# Side-chain swaps in a minibinder designed against MazF

The starting design was a 74-residue minibinder, modelled with three helices lying against the endoribonuclease MazF from Bacilli. All structures and effects on binding described here were computed, and none was measured.

Target sequence: MVKQFDIITVDLNPSRGREKNKYRPCLIISNDLMNKNTPLSWIFPITNRPKKFPSDIILKTNNKNVEGIIDTVQIRALDLTVRNAKVIDTLHDSLKATVLKTIEAHTEMV

Starting binder sequence: SVYTNWPKLSDEEVLEQAGKVLEKEWKEEGEPQSSIDALKELFDPNSKVYKLARKEALKMAKLYFGAKGLAMMR

Here is the predicted structure of the unmutated complex.
Amino acid sequence: MVKQFDIITVDLNPSRGREKNKYRPCLIISNDLMNKNTPLSWIFPITNRPKKFPSDIILKTNNKNVEGIIDTVQIRALDLTVRNAKVIDTLHDSLKATVLKTIEAHTEMV
Amino acid sequence: SVYTNWPKLSDEEVLEQAGKVLEKEWKEEGEPQSSIDALKELFDPNSKVYKLARKEALKMAKLYFGAKGLAMMR
Repeated sequence: MVKQFDIITVDLNPSRGREKNKYRPCLIISNDLMNKNTPLSWIFPITNRPKKFPSDIILKTNNKNVEGIIDTVQIRALDLTVRNAKVIDTLHDSLKATVLKTIEAHTEMV
Repeated sequence: SVYTNWPKLSDEEVLEQAGKVLEKEWKEEGEPQSSIDALKELFDPNSKVYKLARKEALKMAKLYFGAKGLAMMR
């Protein structure tokens, strides 16, 4: 099963048929309890583009298998069991606090 | 809308609204019925999985609404 801060590839649009499958890198942000015990894993997509918005985090990974930015506003909840998810990397330890602080900032209103 | 109103909702209301929004989205995306049924169980207050995962589900629901609200402003 996936763990928090794993980087996976996953088919984000499986309902469009297999002829148009697009596998995208994604950062797992939900904790291990949710990932193991529920149909939901929550992800930020990773996009291979330069940082453009304050919400973008420049990606750094432990194995350097993926580049780009973490798109922290395009969060999705997915059932990974039906999407052929594969772990390909992990978030670099230096970015964990930044990701958690960004999550906290997104939940602040008023 | 829920994306601006969610901070005024109780925790139980946030979870209820998240379950409804996700069920609608998963149906529109063509998710298998087995996945949709499991999602509905997660957001059922009487289920074991709801009680087990409630704290993280609430945190993720708030994040989902906050992030979607922010994305709409861009």

Helix 1 of the binder placed Leu22 and Trp26 against a target surface formed by Leu40, Trp42 and Ala77 to Asp79. In the following loop, Glu31 formed a salt bridge with target Arg83, and helix 2 covered target Pro39 and Leu40. Helix 3 ran from target Leu33 and Asn37, past Trp42 and Ile75, to Val73. Each mutant was compared with its parent, the best design at that point.

## F43M/Y64W

Given F43M/Y64W, the model expected diminished binding. Binder Phe43, in helix 2, had grazed target Leu40, whereas methionine found no lasting partner. In helix 3, Trp64 met target Trp42 and Ile75 just as tyrosine had, so the larger ring reached nothing new. The loss could not be assigned to either swap.

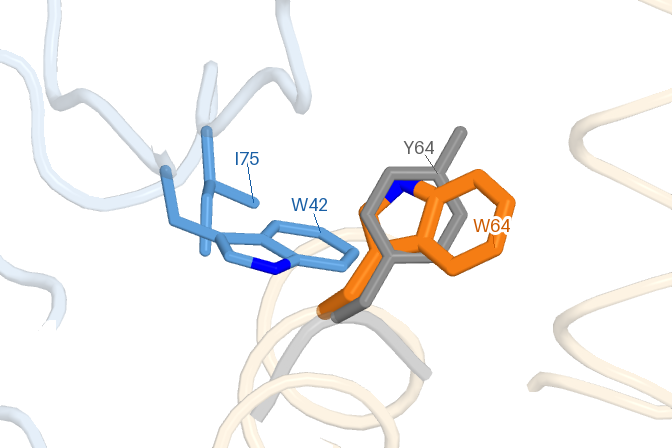
Y64W beside target Trp42 and Ile75, with the old side chain in gray, the new one in orange and target residues in blue. Here and below, any dashes link polar atoms that lie close in one sampled model; some don't hold up in repeat predictions, and the text doesn't count them.

## F43W

In the model, F43W left the binder worse at binding MazF. Tryptophan lost the light contact with target Leu40, and binder Met60 lost target Ser30. Since methionine had also missed Leu40, phenylalanine may simply have fitted this space best of the three.

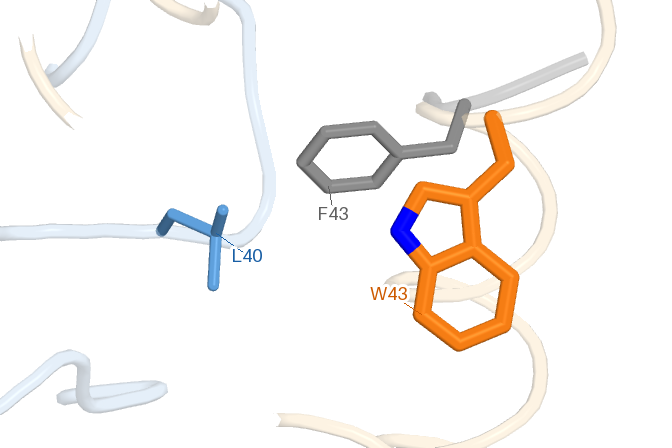
F43W near target Leu40.

## E56K/Y64F

E56K/Y64F sharply reduced predicted binding. Binder Glu56, in helix 3, had hydrogen-bonded to both the backbone and side chain of target Asn31. Lysine, which cannot accept hydrogen bonds through its amine, stayed against Asn31 and Met34 without those bonds. Phe64 kept target Trp42 but lost Ile75, and binder Met60 left target Ile29 and Ser30. Either swap could have contributed.

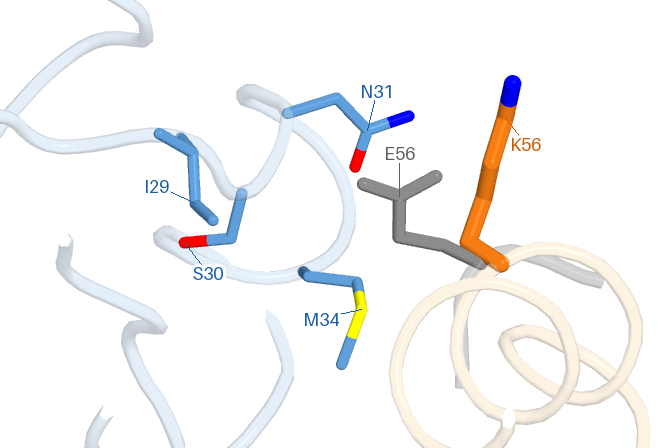
E56K with target Ile29, Ser30, Asn31 and Met34.

## E31Q/A71F

For E31Q/A71F, the computed verdict on binding was neutral, and the parent was retained. Binder Gln31 replaced the salt bridge to target Arg83 with a hydrogen bond. Phe71, late in helix 3, added target Gln74 to its existing contact with Val73. Both swaps may have been harmless, or their effects may have cancelled.

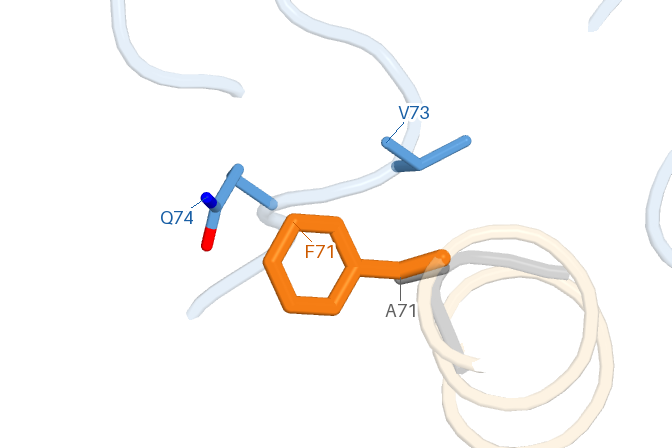
A71F beside target Val73 and Gln74.

## L70V

L70V yielded a binder predicted to be about equivalent to the parent. Valine, near the end of helix 3, retained target Val73 and also met His106 and Met109, while binder Ala67 gained His106. These extra contacts brought no evident benefit, and the swap was not kept.

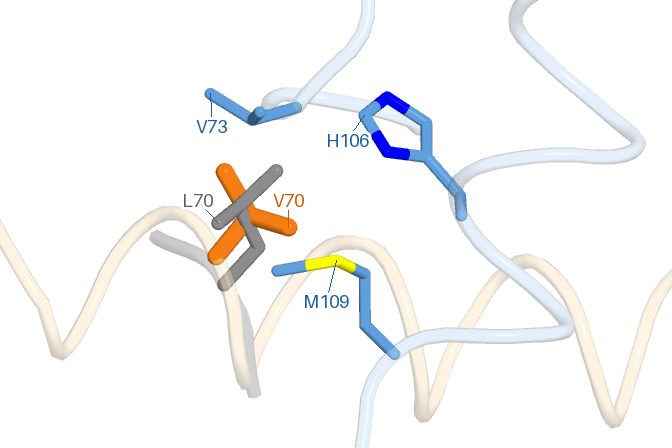
L70V among target Val73, His106 and Met109.

## L52F/R74E

With L52F/R74E, predicted binding moved downward. Phe52, in helix 3, touched target Leu33 and Asn37 as leucine had. The binder's terminal Glu74 likewise preserved arginine's contact with target Phe53 and hydrogen bond to Ser55. However, binder Glu56 lost its bond to the target Asn31 backbone, and Met60 lost target Ile29 and Ser30. The bulkier ring may have shifted the helix, or the new carboxylate may have been repelled by target Asp71.

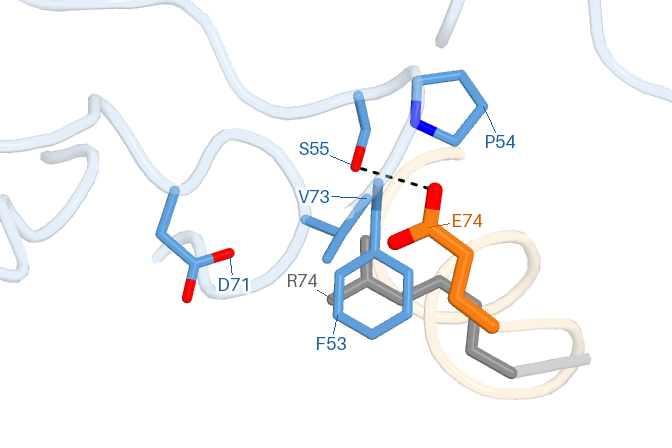
R74E with target Phe53, Pro54, Ser55, Asp71 and Val73.

## R74Q

Given R74Q, the model expected improved binding, and this mutant became the parent. Glutamine still rested against target Phe53 and hydrogen-bonded to Ser55, so the contacts did not explain the gain. A neutral amide may have supplied that bond at a lower desolvation cost than a charged group.

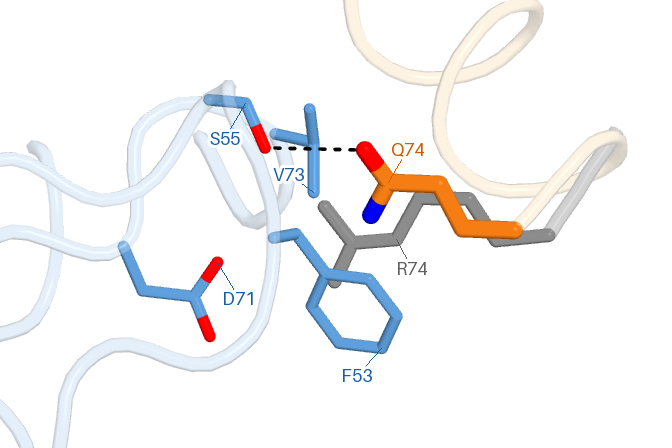
R74Q with target Phe53, Ser55, Asp71 and Val73.

## M60Y

M60Y appeared to leave the modelled binder no better or worse at binding, and it was set aside. Methionine, midway along helix 3, had lain against target Ile29, Ser30 and Trp42. Tyrosine kept Ser30 and Trp42, added Met34 and hydrogen-bonded to the backbone of Ile29 and Asn31. Binder Glu56 meanwhile lost its bonds to Asn31, suggesting that one polar anchor had been traded for another.

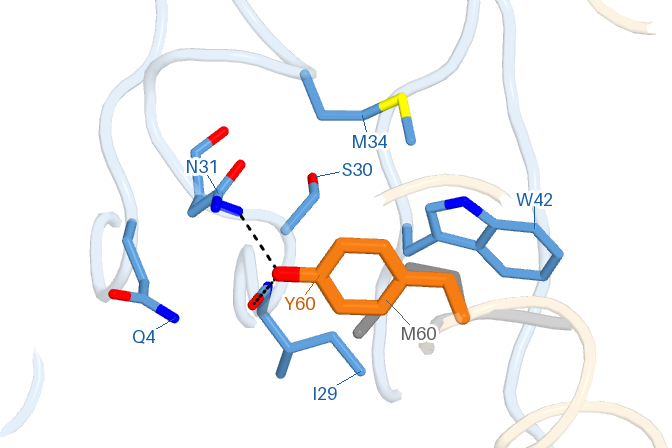
M60Y with target Gln4, Ile29, Ser30, Asn31, Met34 and Trp42.

## A67G

A67G reduced predicted binding. The alanine methyl group in helix 3 had sat against target Val73, whereas glycine only brushed Val73 and His106. Binder Lys68 also lost its hydrogen bond to the target Ile75 backbone. Removing the methyl probably loosened local packing, and glycine's low helix propensity may have added to the cost.

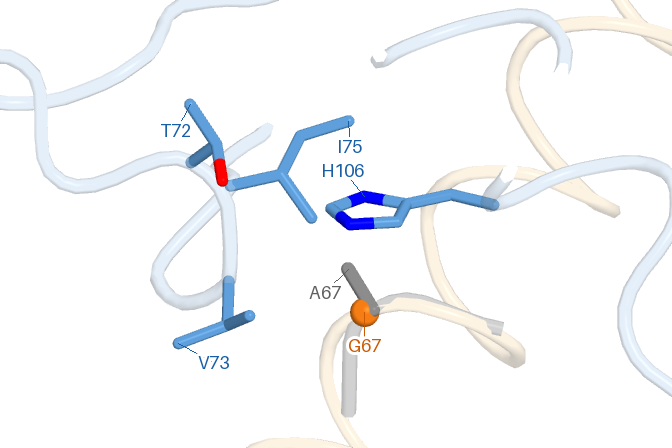
A67G near target Thr72, Val73, Ile75 and His106.

## A71K

For A71K, the model's verdict on binding was neutral, so alanine stayed. Lysine retained target Val73 and reached Gln74, forming a hydrogen bond there. The neighboring bond from binder Lys68 to the target Ile75 backbone disappeared, as did contacts with target Val82 and Thr38. As with phenylalanine, reaching Gln74 came with no net gain.

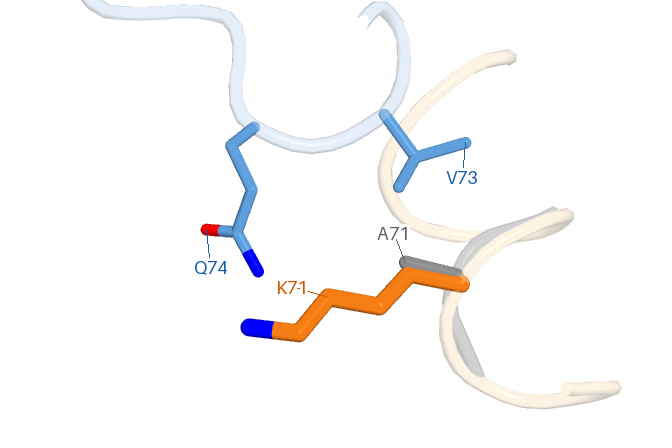
A71K beside target Val73 and Gln74.

## K62Y

K62Y yielded a binder predicted to be much looser than the parent. Both residues touched target Thr107 from helix 3, so the local contact did not explain the size of the drop. Farther back, binder Leu52 lost target Leu33, and Met60 lost target Ile29 and Ser30. The rigid ring may have altered how the helix was seated.

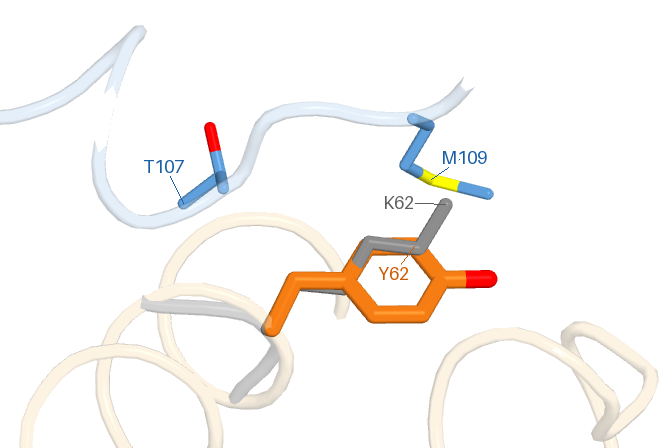
K62Y near target Thr107 and Met109.

## E56M

E56M sent computed binding downward. Methionine remained against target Asn31 and Met34 but gave up the hydrogen bonds to Asn31, and a new salt bridge between binder Lys59 and target Glu104 did not compensate. Together with the lysine mutant, this suggested that filling the site was insufficient without polar bonding to Asn31.

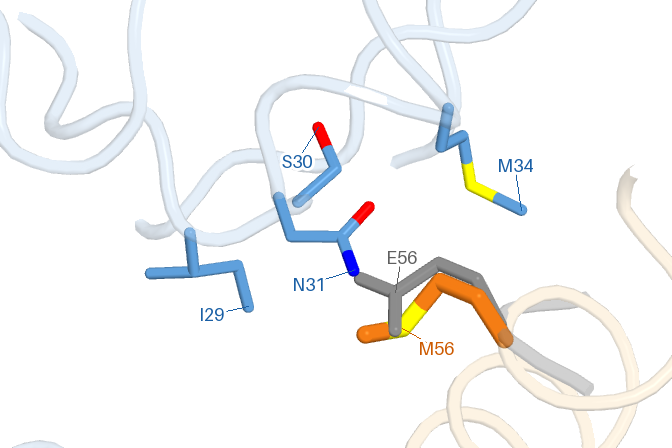
E56M with target Ile29, Ser30, Asn31 and Met34.

## K68M

Given K68M, the model expected weaker binding. Binder Lys68, in helix 3, had hydrogen-bonded to the backbone of target Ile75, whereas methionine made only a glancing contact. Because the side chains are similar in size, the likely cause was loss of the amine that donated to the backbone carbonyl.

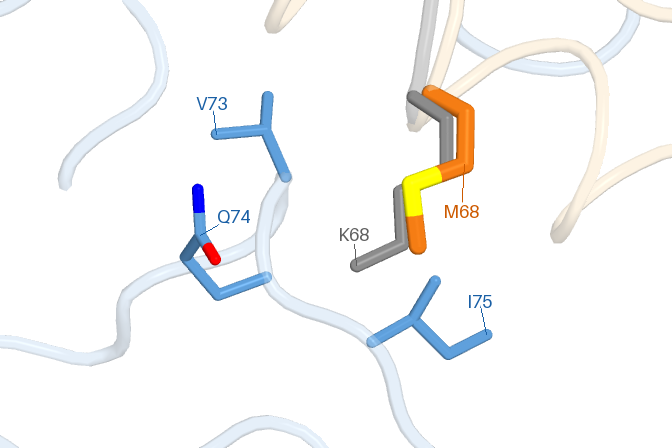
K68M near target Val73, Gln74 and Ile75.

## S34K/E56D

In the model, S34K/E56D left the binder better at binding MazF, and both swaps were carried forward. Binder position 34, in helix 2, had no persistent target contact as serine or lysine. Asp56 kept a hydrogen bond to target Asn31 and contact with Met34, although the backbone bond was lost. The shorter carboxylate may have been cheaper to hold in place, but an indirect effect of Lys34 could not be excluded.

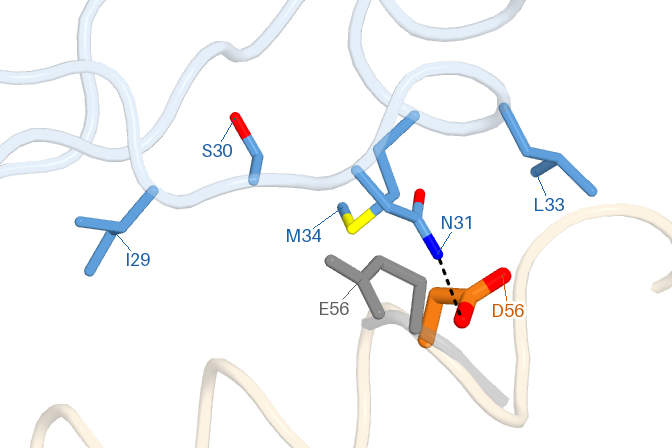
E56D with target Ile29, Ser30, Asn31, Leu33 and Met34.

## E29D

E29D did not appreciably alter predicted binding and was not adopted. Binder Glu29, at the end of helix 1, had hydrogen-bonded through its backbone to target Ser15. Aspartate lost this bond and only skimmed target Arg76, which suggested that the bond contributed little.

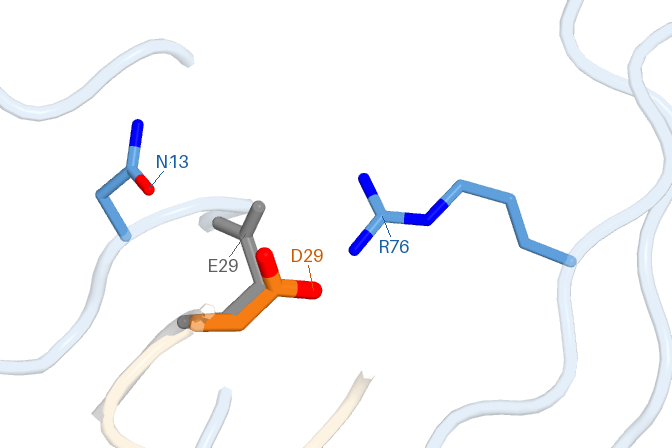
E29D near target Asn13 and Arg76.

## E31D

For E31D, the computed verdict on binding was strongly unfavorable. The model could not place this mutant reliably, so its contacts were unknown. Glutamate and the equally long glutamine had both reached target Arg83 from this loop. Aspartate, shorter by a methylene, may have fallen short or disturbed the loop.

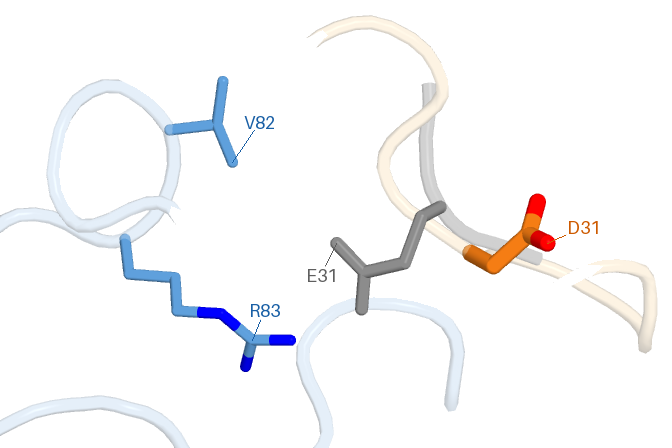
E31D, with the mutant overlaid on the parent's pose, near target Val82 and Arg83.

## L39M/A61L

L39M/A61L yielded a binder predicted to be looser than the parent. Met39, in helix 2, added target Pro39 and Asp79 to its Leu40 contact, and Leu61, in helix 3, settled against target Trp42, which alanine had scarcely reached. However, binder Leu22 lost target Trp42, and both Leu22 and Trp26 lost target Ala77. One or both swaps may have crowded helix 1 away.

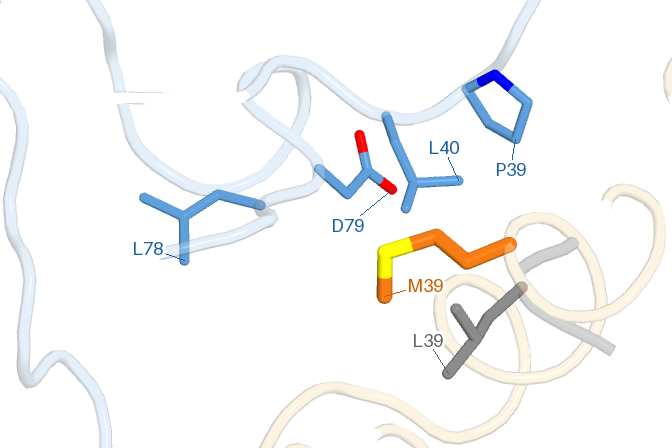
L39M among target Pro39, Leu40, Leu78 and Asp79.

## M60H

With M60H, predicted binding went down. Binder Met60 had contacted target Met34 and Trp42 in this parent. Histidine kept Trp42 but exchanged Met34 for Ser30, and binder Leu63 lost target Phe44. The polar imidazole probably suited this greasy site poorly, offering neither the Met34 contact shared by methionine and tyrosine nor tyrosine's backbone bonds.

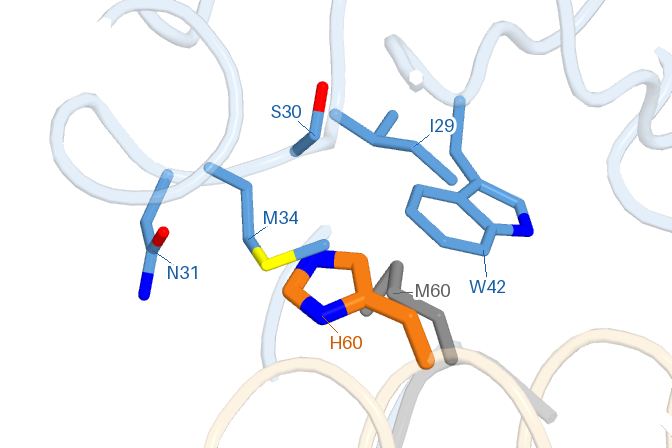
M60H with target Ile29, Ser30, Asn31, Met34 and Trp42.

## A53L

Given A53L, the model expected tighter binding, and the swap was kept. Alanine, in helix 3, had only grazed target Leu33 and Thr38, whereas leucine engaged Leu33, Met34, Asn37 and Thr38. Binder Leu42 also gained target Met34, and Phe43 gained target Trp42. Filling this partly hydrophobic space apparently outweighed losses that included helix 1 contacts with target Ala77.

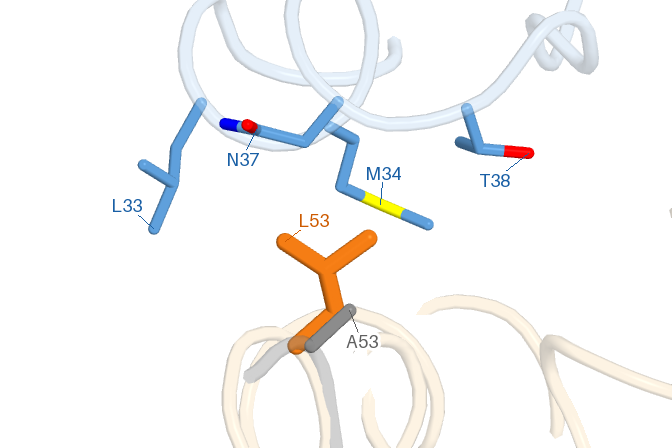
A53L against target Leu33, Met34, Asn37 and Thr38.

## Final design

The best design combined S34K/A53L/E56D/R74Q. Its predicted binding was far better than that of the starting design, and its interface was modelled with confidence.

Final binder sequence: SVYTNWPKLSDEEVLEQAGKVLEKEWKEEGEPQKSIDALKELFDPNSKVYKLLRKDALKMAKLYFGAKGLAMMQ

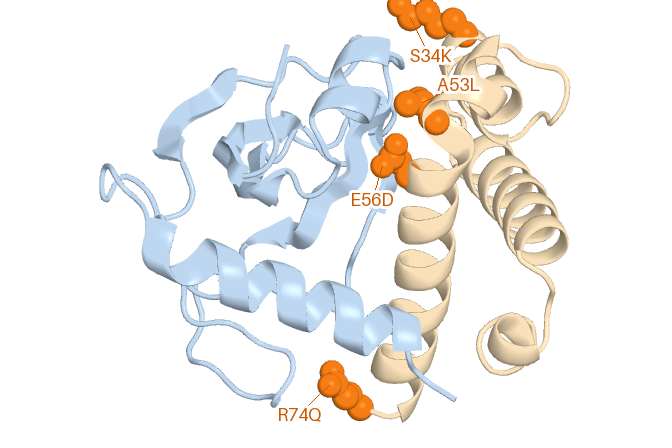
The final complex, with the target in pale blue, the binder in pale orange and side chains that differ from the start as orange spheres.

## What the predictions favored against MazF

The modelled interface rested on hydrophobic side chains. Binder Leu22, Phe43, Met60 and Tyr64 surrounded target Trp42, Trp26 and Leu39 covered target Leu40, and Leu63 met target Phe44, Ile75, Ile103 and His106. The predictions favored leucine at binder position 53, against target Leu33 to Thr38, and alanine over glycine at 67, beside target Val73. Position 60 accepted methionine or tyrosine, while 70 and 71 tolerated the swaps tested.

Around this core, the predictions favored a carboxylate at binder position 56 for target Asn31, a lysine donor at 68 for the target Ile75 backbone, and a neutral amide at 74 for target Ser55. Position 31 appeared to need a polar side chain long enough to reach target Arg83.

The predictions argued most strongly against aspartate at binder position 31, tyrosine at 62 and the E56K/Y64F pair, and also against tryptophan at 43, histidine at 60 and methionine at 56 or 68. Added bulk was favored where it filled a gap, but new contacts often brought no predicted gain when existing ones were displaced.